# Fitting a minibinder to 4-hydroxy-tetrahydrodipicolinate reductase

A surface that mixes hydrocarbon, charged side chains and exposed backbone poses a problem of balance: a partner must cover the nonpolar patches while compensating the polar groups it deprives of water. The site considered here, on 4-hydroxy-tetrahydrodipicolinate reductase from Coxiella burnetii, has all three.

Target sequence: MAINVIINGINGKMGRVVKENITAQSDLELVSGTGRQDDLAKTIQTTHADVVIDFTTPQSVFHNAEIIIQSGARPVIGTTGLTLEQIALLDKQCRNKKLGAIVAPNFSVGAVLMMKYAKEAAHYFPDVEIIEMHHSQKIDAPSGTAIKTAQMIGEMRSSKKDEPFKDRARGEIKNGIPIHSIRLPGLFSHQSVIFGSNGETLTIRHDGMDRNCTMPGIFMACRKVMELDYLVYGLENLL

Starting binder, 63 residues: SVEELLRRIEKLAKDSPEAREAYRAAKSIYEENGEDDPAGKHFLRNIRSYLIYYLAGSSSDFQ

The two are predicted to dock like this:
């Protein structure tokens, strides 16, 4: 039996990519696409949607999620902007309805595994630096993924290390880890976690070439949410 | 363990008032549901993951 899927925000950048990729998923059926002008609750009920993928706006995401759950469907949310209070409320609604939900700020399986394996490597390699590279229009630096990676590595360490360098050329220090940021046309989303040791280095690298890199994670989430009766935040908590 | 999750959340909470409020919410849920309640444990994982992304200033999903 196919999982009936609605894409909410179907005309946005992410919505279009999901639409293009979902046709290759034999167990997922796109039953409708919705935008701001559509009645999401009515669409869920008329199509018998099981899952609604949401890529909309921070201003709409909480209301959308409530509609999805109250209509008997399962949200798979990539839209940012939910607060912890809102996540708690949505989780309670999921539990009451016995419906799964997934909220993830990053749906790239490769990025999540890169961070997971970097955390493991950090047990054995006290010296590490991060290079992150993104398209030229990305304003924030260092990237959220790089800062998260540095935080995850910092959790696994208790050893005292040399004090961070103050030289700007040596990167921005997060949790004792230098992060180097590159912005160039032709890039999309790339990160290398480079460990140094006596006589060797170890590099754990993820290259997201375009938004297609998030498709496996999104579709995995659509399948996993059918097996849940509560809300999961973060793709790492599904793996 | 639940205690380990709470400790990690508490460590994150030192960085901001919003994170401290999240820690209070997490602790309250744990105390209300007890350490053997699976409902409490998954919510603590949600809080920890949320705070890590929040404190990292997570980049937009479609950057």
């Amino acid at each position: 039996m196919a999982i009936n899927v609605i894409i909410n925000g179907i005309n946005g950048k992410m919505g279009r990519v999901v639409k293009e990729n979902i046709t290759a998923q034999s167990d997922l059926e796109l039953v409708s696409g919705t935008g701001r002008q559509d009645d999401l609750a009515k669409t869920i009920q008329t199509t018998h949607a099981d899952v609604v993928i949401d890529f909309t706006t921070p201003q709409s995401v909480f209301h959308n999620a409530e509609i999805i759950i109250q209509s008997g469907a399962r949200p798979v949310i990539g839209t940012t902007g939910l607060t912890l209070e809102q996540i708690a409320l949505l989780d309670k609604q999921c539990r009451n309805k016995k419906l799964g939900a997934i909220v993830a700020p990053n749906f790239s399986v490769g990025a999540v595994l890169m961070m997971k394996y970097a955390k493991e490597a950090a047990h054995y390699f006290p010296d590490v630096e991060i290079i992150e590279m993104h398209h030229s229009q990305k304003i924030d630096a260092p990237s959220g993924t790089a800062i998260k990676t540095a935080q995850m590595i910092g959790e696994m360490r208790s050893s005292k290390k040399d004090e961070p360098f103050k030289d700007r050329a040596r990167g921005e220090i997060k949790n004792g880890i230098p992060i180097h940021s590159i912005r160039l046309p032709g890039l999309f989303s790339h990160q290398s976690v480079i460990f140094g040791s006596n006589g060797e280095t170890l590099t754990i690298r993820h290259d997201g070439m375009d938004r297609n890199c998030t498709m496996p994670g999104i579709f995995m989430a659509c399948r996993k949410v059918m097996e849940l009766d509560y809300l999961v935040y973060g793709l790492e908590n599904l793996l | 363990s639940v205690e380990e999750l709470l400790r990690r959340i508490e460590k994150l909470a030192k960085d901001s008032p919003e994170a401290r409020e999240a820690y209070r919410a997490a602790k309250s849920i744990y105390e209300e549901n007890g350490e053997d309640d699976p409902a409490g444990k998954h919510f603590l994982r949600n809080i920890r993951s949320y705070l890590i992304y929040y404190l990292a200033g997570s980049s937009s999903d479609f950057q």

The binder has three helices and a C-terminal tail. Its third helix supplies most of the starting interface, reaching from the target's Leu84 and Ile87 past Tyr233 to Ile147 and Lys148. Each trial applies script-chosen substitutions to the best binder so far, called the working design, and is judged against it. Substituted residues always belong to the binder, and their contact partners to the target. All structures and binding effects come from computation, not experiment.

## 1. Ile47Trp + Ser59Arg + Gln63Glu

Ile47, in the third helix, rests against target Leu84. In the tail, Ser59 hydrogen-bonds to Lys138 and Gln63 grazes Arg211. The combination is predicted to be severely damaging. Trp47 still meets Leu84 and the Glu63 backbone bonds to Arg211, but Arg59 exchanges the lysine bond for contact with Asp140. Binder Ala22 and His42 also lose interactions, suggesting that the bulky indole disturbs the seating of the helices.

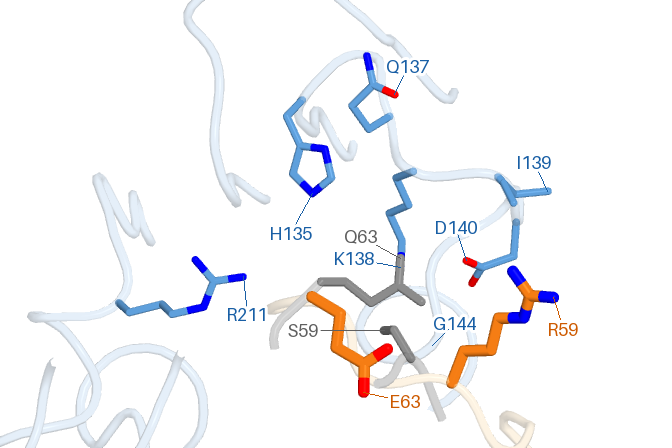
Gln63Glu and Ser59Arg near target Lys138, Asp140 and Arg211, with old side chains gray, new ones orange and target residues blue. The close-ups each come from a single predicted structure, whose polar contacts are dashed; only those that persist from model to model count as bonds in the text.

## 2. Tyr53Asp + Phe62Glu + Gln63Asn

Tyr53, in the third helix, lies against target Pro105; Phe62 brushes Met14 and, like Gln63, Arg211. These changes are predicted to be tolerated, and the starting design stays. Asp53 forms a salt bridge with Lys148 and a hydrogen bond with Tyr233, Glu62 bonds to Asn106 and Ser189, and Asn63 finds backbone around Pro105. Desolvation costs may cancel the new bonds.

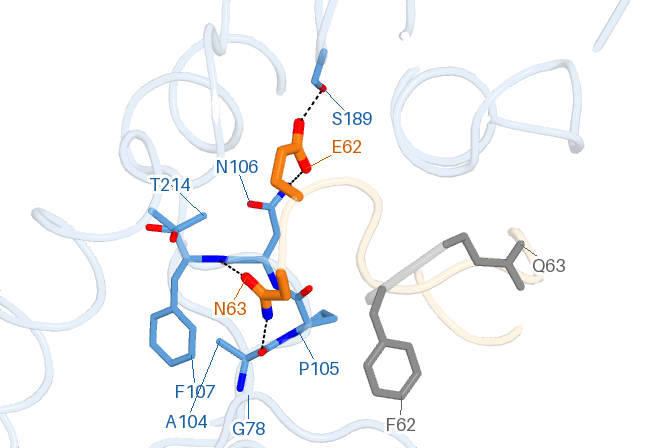
Phe62Glu and Gln63Asn beside target Pro105, Asn106 and Ser189, with the old binder superimposed on the new pose.

## 3. Ala56Met + Asp61Leu + Gln63Glu

Ala56 sits against target Ile147 and Lys148, Asp61 has no lasting partner, and Gln63 skims Arg211. This set is predicted to be damaging and is dropped. Met56 keeps the same neighbors, Leu61 meets Asn106 and Ser189, and Glu63 lies loosely near Lys138 and Asp140. Gln63Glu, shared with trial 1, is a possible cause, though neither trial isolates it.

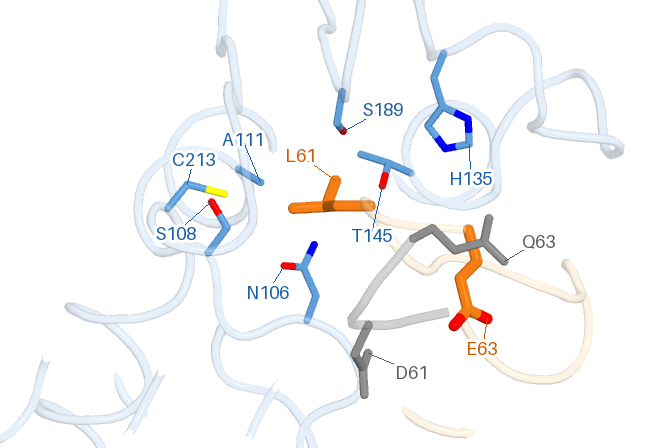
Asp61Leu and Gln63Glu with target Asn106, His135 and Ser189, the old binder overlaid on the new pose.

## 4. Tyr53Asp + Ser60Ala

Tyr53 touches target Pro105, while Ser60 has no regular contact. The pair is predicted to be advantageous and enters the working design. Asp53 again engages Lys148 and Tyr233, Ala60 lightly meets Thr80 and Pro105, and binder Arg8 gains a salt bridge with Glu155. A carboxylate plausibly suits a spot offering both a cation and a hydroxyl donor, although trial 2 shows that it guarantees no gain.

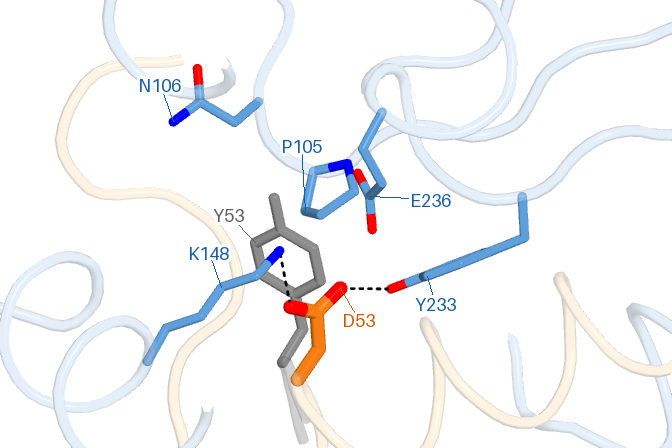
Tyr53Asp among target Pro105, Lys148 and Tyr233.

## 5. Lys11Ala + Asp53Tyr + Ala60Ser

Lys11, in the first helix, grazes target Glu155 and Arg157; Asp53 holds Lys148 and Tyr233; Ala60 skims Thr80 and Pro105. The result is predicted to be slightly damaging and is not kept. Ala11 has no partner, Ser60 bonds to the Pro105 backbone, and Tyr53 bonds to Lys148 and Glu236. These hydrogen bonds may not quite replace the salt bridge.

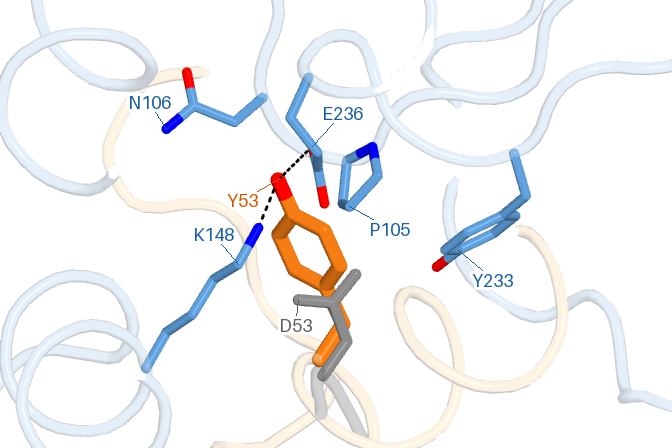
Asp53Tyr beside target Lys148, Tyr233 and Glu236.

## 6. His42Arg + Gln63Asn

His42, in the third helix, hydrogen-bonds to target Asp91 and touches Tyr230. Gln63 now lies against Phe55 and bonds to the backbone of Gly78, Ala104, Pro105 and Phe107. Predicted binding is essentially unchanged, so neither substitution is retained. Arg42 keeps Tyr230 but loses Asp91 and approaches positively charged Arg95. Asn63 preserves most of the backbone bonds, suggesting that the shorter amide suffices.

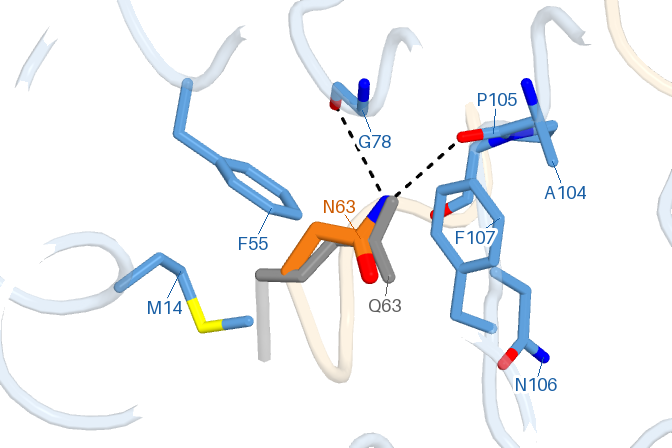
Gln63Asn near target Phe55, Gly78, Ala104 and Pro105.

## 7. Ile52Gln + Ala56Trp

Both original residues contact target Lys148 from the third helix, and Ala56 also meets Ile147. The pair is predicted to be tolerated, without displacing the working design. Gln52 only brushes Glu155, whereas Trp56 spreads over Gln151, Met152 and Glu155. The indole may make up for the packing that isoleucine supplied.

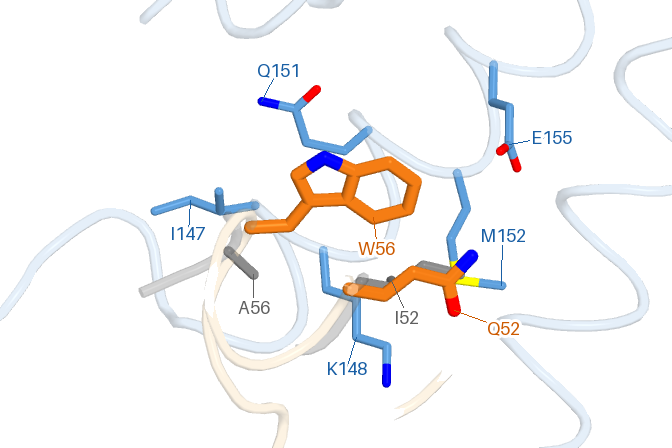
Ala56Trp and Ile52Gln along target Lys148, Gln151, Met152 and Glu155.

## 8. Arg8Phe + Glu21Lys + His42Arg

Arg8 pairs with target Glu155 but lies near Lys119; Glu21, in the second helix, is unengaged; His42 meets Asp91 and Tyr230. The predicted effect is neutral, and the working design stands. Phe8 leans on Glu155, Lys21 forms a salt bridge with Glu85, and Arg42 retains only Tyr230. Polar interactions gained and lost appear to balance.

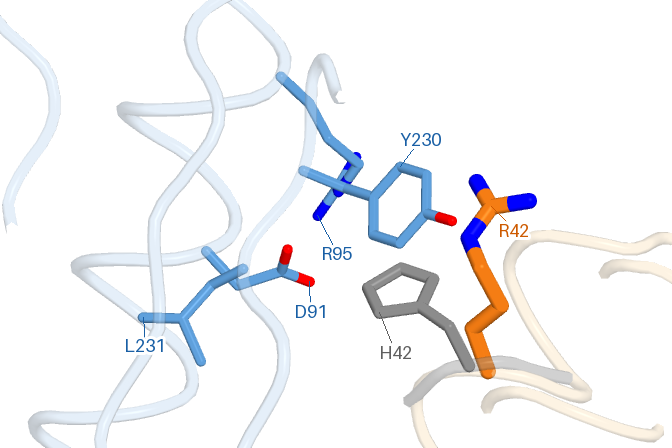
His42Arg with target Asp91, Arg95 and Tyr230.

## 9. Lys11Glu + Ala60Val

Lys11 makes glancing contact with target Glu155 and Arg157, as Ala60 does with Thr80 and Pro105. The substitutions are predicted to be tolerated but are not adopted. Val60 settles more firmly against the same pair, and Glu11 has no steady partner. Position 11 is probably too peripheral for its charge to matter much.

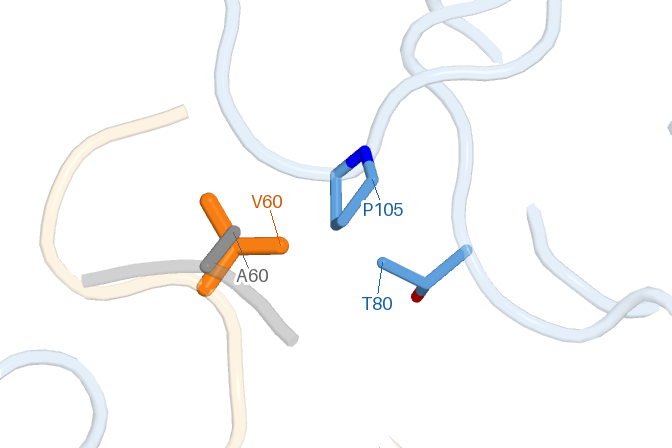
Ala60Val beside target Thr80 and Pro105.

## 10. Arg45Glu + Asp61Ser + Phe62Ala

Arg45 grazes target Asn237. Asp61 now pairs with Lys138 and bonds to Gly144 and Thr145, while Phe62 nestles among Phe188, Ser189 and Cys213. Little change in binding is predicted, and the working design is unaltered. The pose shifts: Glu45 stays near Asn237, Ser61 brushes Leu82, and Ala62 loses contact. New interactions from the binder's first helix may compensate, or the tail may contribute less than its contacts suggest.

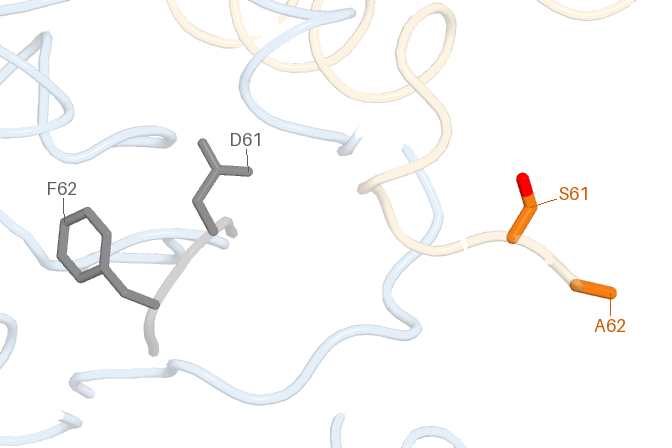
Asp61Ser and Phe62Ala, with the old binder superimposed on the new pose.

## 11. Ile52Leu + Gln63Asn

Ile52 rests on target Lys148, and Gln63 bonds to backbone around Pro105. This conservative pair is predicted to be tolerated and is left aside. Leu52 reaches Gln151 and Met152 as well as Lys148, while Asn63 gives up the Phe107 bond. Each substitution preserves its side chain's chemical character, which likely explains the even result.

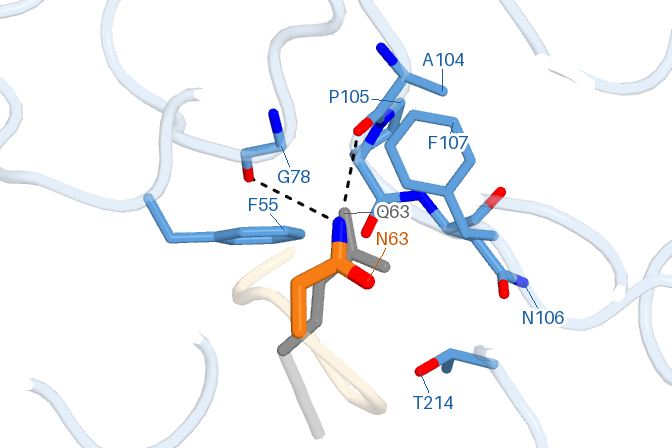
Gln63Asn among target Gly78, Ala104, Pro105 and Phe107.

## 12. Glu21Lys + Arg45Thr + Asp53Glu

Glu21 is free, Arg45 skims target Asn237, and Asp53 links Lys148 and Tyr233. Modelled binding holds level, so nothing is carried forward. Lys21 scarcely reaches Glu85, and Thr45 lies against Asn237. Glu53 loses the Tyr233 bond but keeps the salt bridge, hinting that either length of acid can serve.

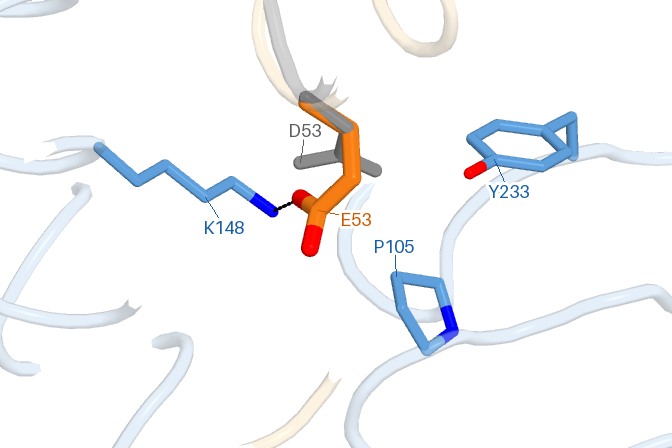
Asp53Glu with target Pro105, Lys148 and Tyr233.

## 13. Asp53Tyr + Asp61Glu + Phe62Glu

Asp53 and Asp61 pair with target Lys148 and Lys138 respectively, and Phe62 lies by Phe188 and Cys213. The set is predicted to be tolerated, leaving the working design in place. Tyr53 touches only Pro105, Glu61 keeps the bonds to Gly144 and Thr145, and Glu62 bonds to His135. The Lys148 salt bridge thus seems dispensable here; the contacts do not clearly show what offsets it.

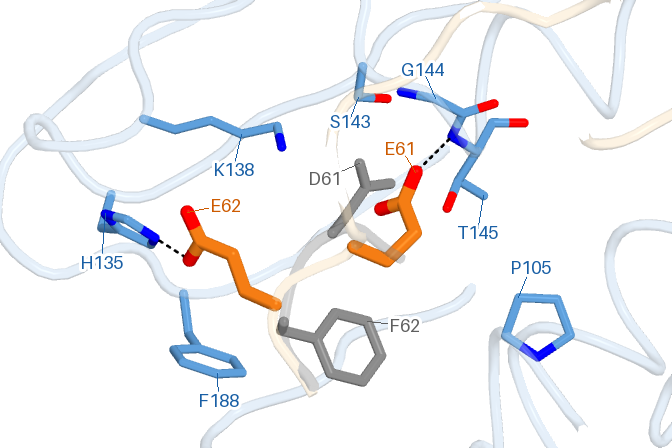
Asp61Glu and Phe62Glu near target His135, Gly144 and Thr145.

## 14. Ser16Ala + Ser59Ala + Phe62Glu

Ser16 occupies a loop without target contact, Ser59 brushes Thr80, and Phe62 sits by Phe188 and Cys213. No appreciable change is predicted, and none is adopted. Ala16 remains free, Ala59 meets Pro105, and Glu62 bonds to His135 and pairs with Arg211. Polar interactions can apparently stand in for aromatic packing at this position.

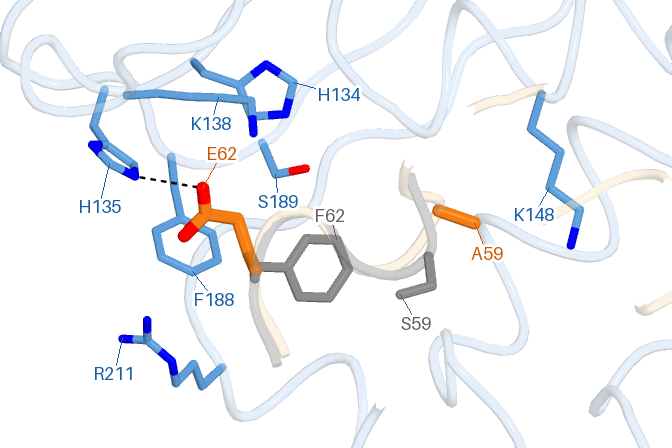
Phe62Glu and Ser59Ala with target His135, Phe188 and Arg211.

## 15. His42Gln + Phe62Gln

His42 bonds to target Asp91, and Phe62 contacts Phe188, Cys213 and Thr214. Together the amides are predicted to be tolerated, though they are not retained. Gln42 lies against Tyr230 and Val232, and Gln62 bonds to the backbone of Pro105 and Phe107. These gains may offset the lost Asp91 bond and a looser hold by binder Asp61.

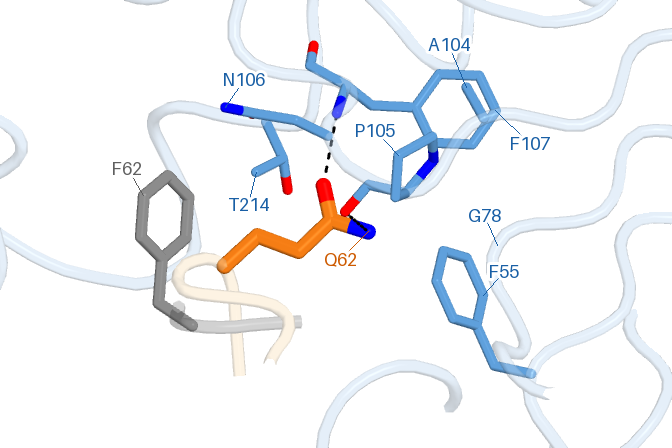
Phe62Gln beside target Pro105, Phe107 and Thr214.

## 16. Asp15Gln + Phe43Met + Gln63Asn

Asp15, in the first helix, has no partner; Phe43, in the third, touches target Ala88; Gln63 bonds to backbone around Pro105. Predicted to be slightly advantageous, this becomes the working design. Gln15 brushes Gln151, Met43 skims Asp91 and Arg95, and Asn63 keeps most of the backbone bonds. Such light changes do not explain the gain, and earlier combinations containing Gln63Asn were neutral.

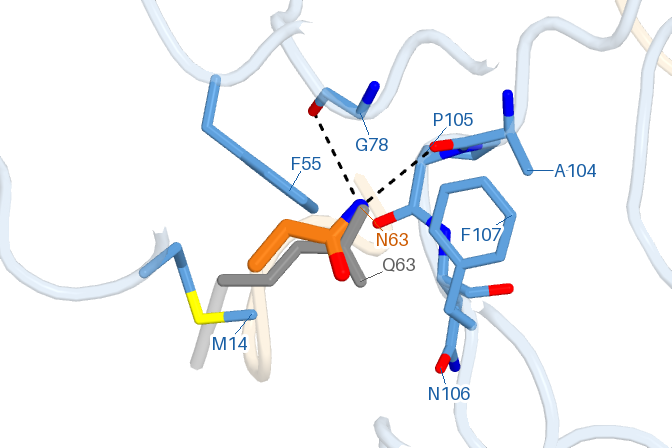
Gln63Asn with target Phe55, Gly78, Ala104 and Pro105.

## 17. Ile29Val + Arg45Ser + Phe62Ser

Ile29, in the second helix, lacks a steady contact, Arg45 grazes target Asn237, and Phe62 now lies among Asn106, His206 and Cys213. The three are predicted to be advantageous and are carried forward. Val29 meets Ala88 and Leu89, while Ser45 and Ser62 only brush Asn237 and Asn106. Binder Ala25 reaches Glu85, Tyr30 bonds to Asp91, and Glu35 pairs with Arg95. Smaller side chains may let the second helix settle closer, but no single substitution can be credited.

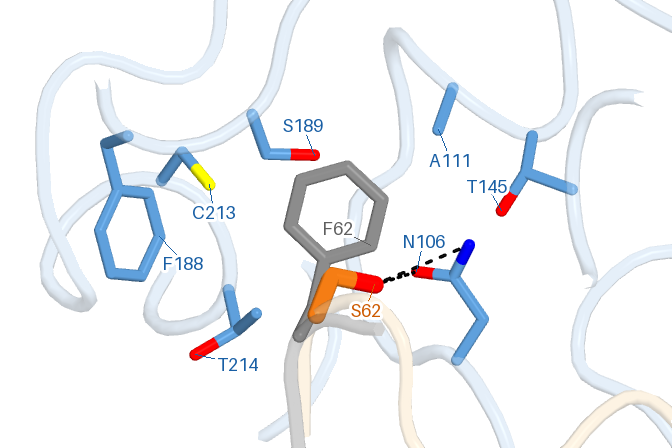
Phe62Ser near target Asn106, Ser189 and Cys213.

## 18. Arg8Phe + Ile52Leu

Arg8 now only skims target Glu155 and Met156, while Ile52 covers Lys148, Gln151 and Met152. The pair is predicted to be tolerated, and the working design stays. In a shifted pose, Phe8 meets Glu155 and Leu52 keeps Lys148 and Met152. The binder's third helix gains contacts as its second loses some, apparently an even trade.

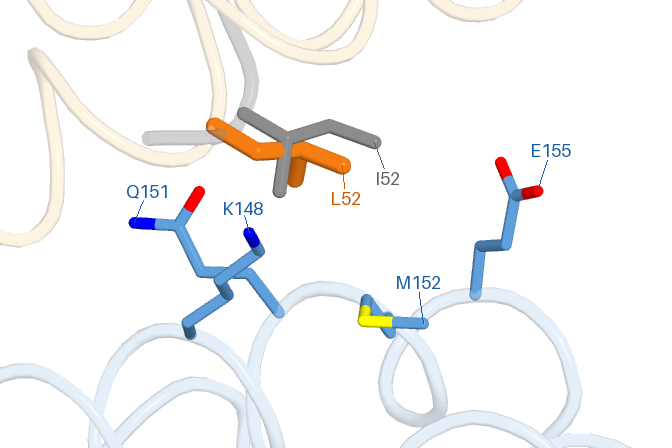
Ile52Leu beside target Lys148, Gln151 and Met152.

## 19. Arg8Phe + His42Arg + Arg48His

Arg8 brushes target Glu155, His42 bonds to Asp91, and Arg48 pairs with Glu155 close to Lys119. The predicted outcome is neutral, and the set is not adopted. Phe8 rests on Glu155, Arg42 keeps only Tyr230, and His48 hydrogen-bonds to Glu155. Relief of repulsion from Lys119 may help repay the lost salt bridge.

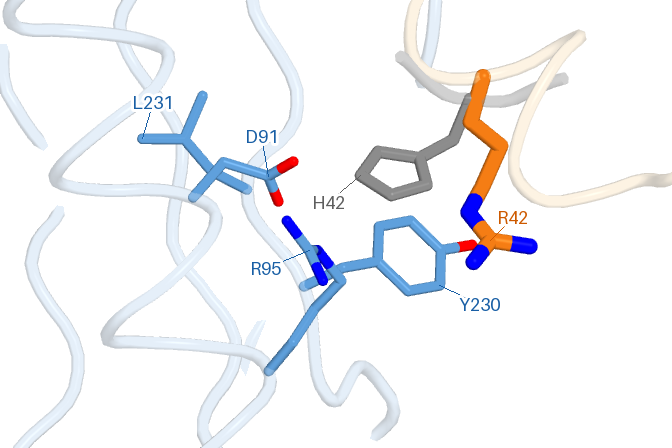
His42Arg among target Asp91, Arg95 and Tyr230.

## The resulting design and what the site favors

The best design is that of trial 17. It carries Asp15Gln + Ile29Val + Phe43Met + Arg45Ser + Tyr53Asp + Ser60Ala + Phe62Ser + Gln63Asn and is predicted to be far better than the start, with a confidently modelled interface.

Final sequence: SVEELLRRIEKLAKQSPEAREAYRAAKSVYEENGEDDPAGKHMLSNIRSYLIDYLAGSSADSN

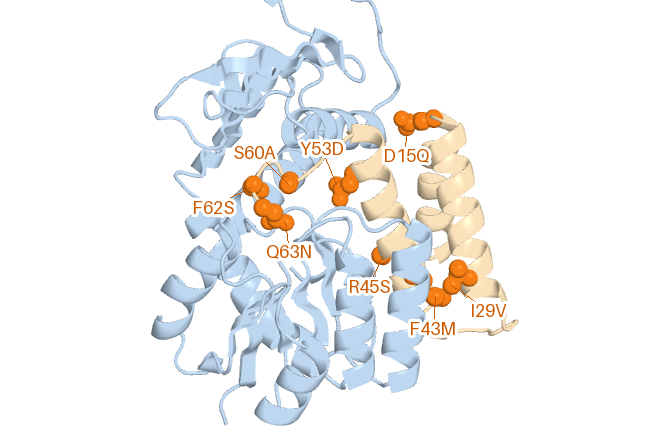
The final complex, with the target pale blue, the binder pale orange and side chains that differ from the start as orange spheres.

The predictions favor a binder anchored by its third helix. Ile47, Tyr50 and Leu51 cover target Leu84 with nonpolar surface, Asn46 bonds to the backbone of Leu231 and Tyr233, and Ser49 bonds to Glu236 and Asn237. Of these, only position 47 is varied, so their importance is inferred mainly from structure. An acid at binder position 53, facing Lys148 and Tyr233, appears helpful though not essential, and isoleucine or leucine suits position 52.

They also favor an engaged second helix, with compact nonpolar residues at binder positions 22, 25, 26 and 29 along the target's Leu84 helix, and polar partners for its Asp91 and Arg95. The binder's tail is permissive: position 62 needs no aromatic ring, and either amide serves at 63. Best avoided are the combinations that put glutamate at 63 alongside larger residues at 47 and 59, or hydrophobic replacements at 56 and 61. Both are predicted to be damaging, although the substitution responsible remains uncertain.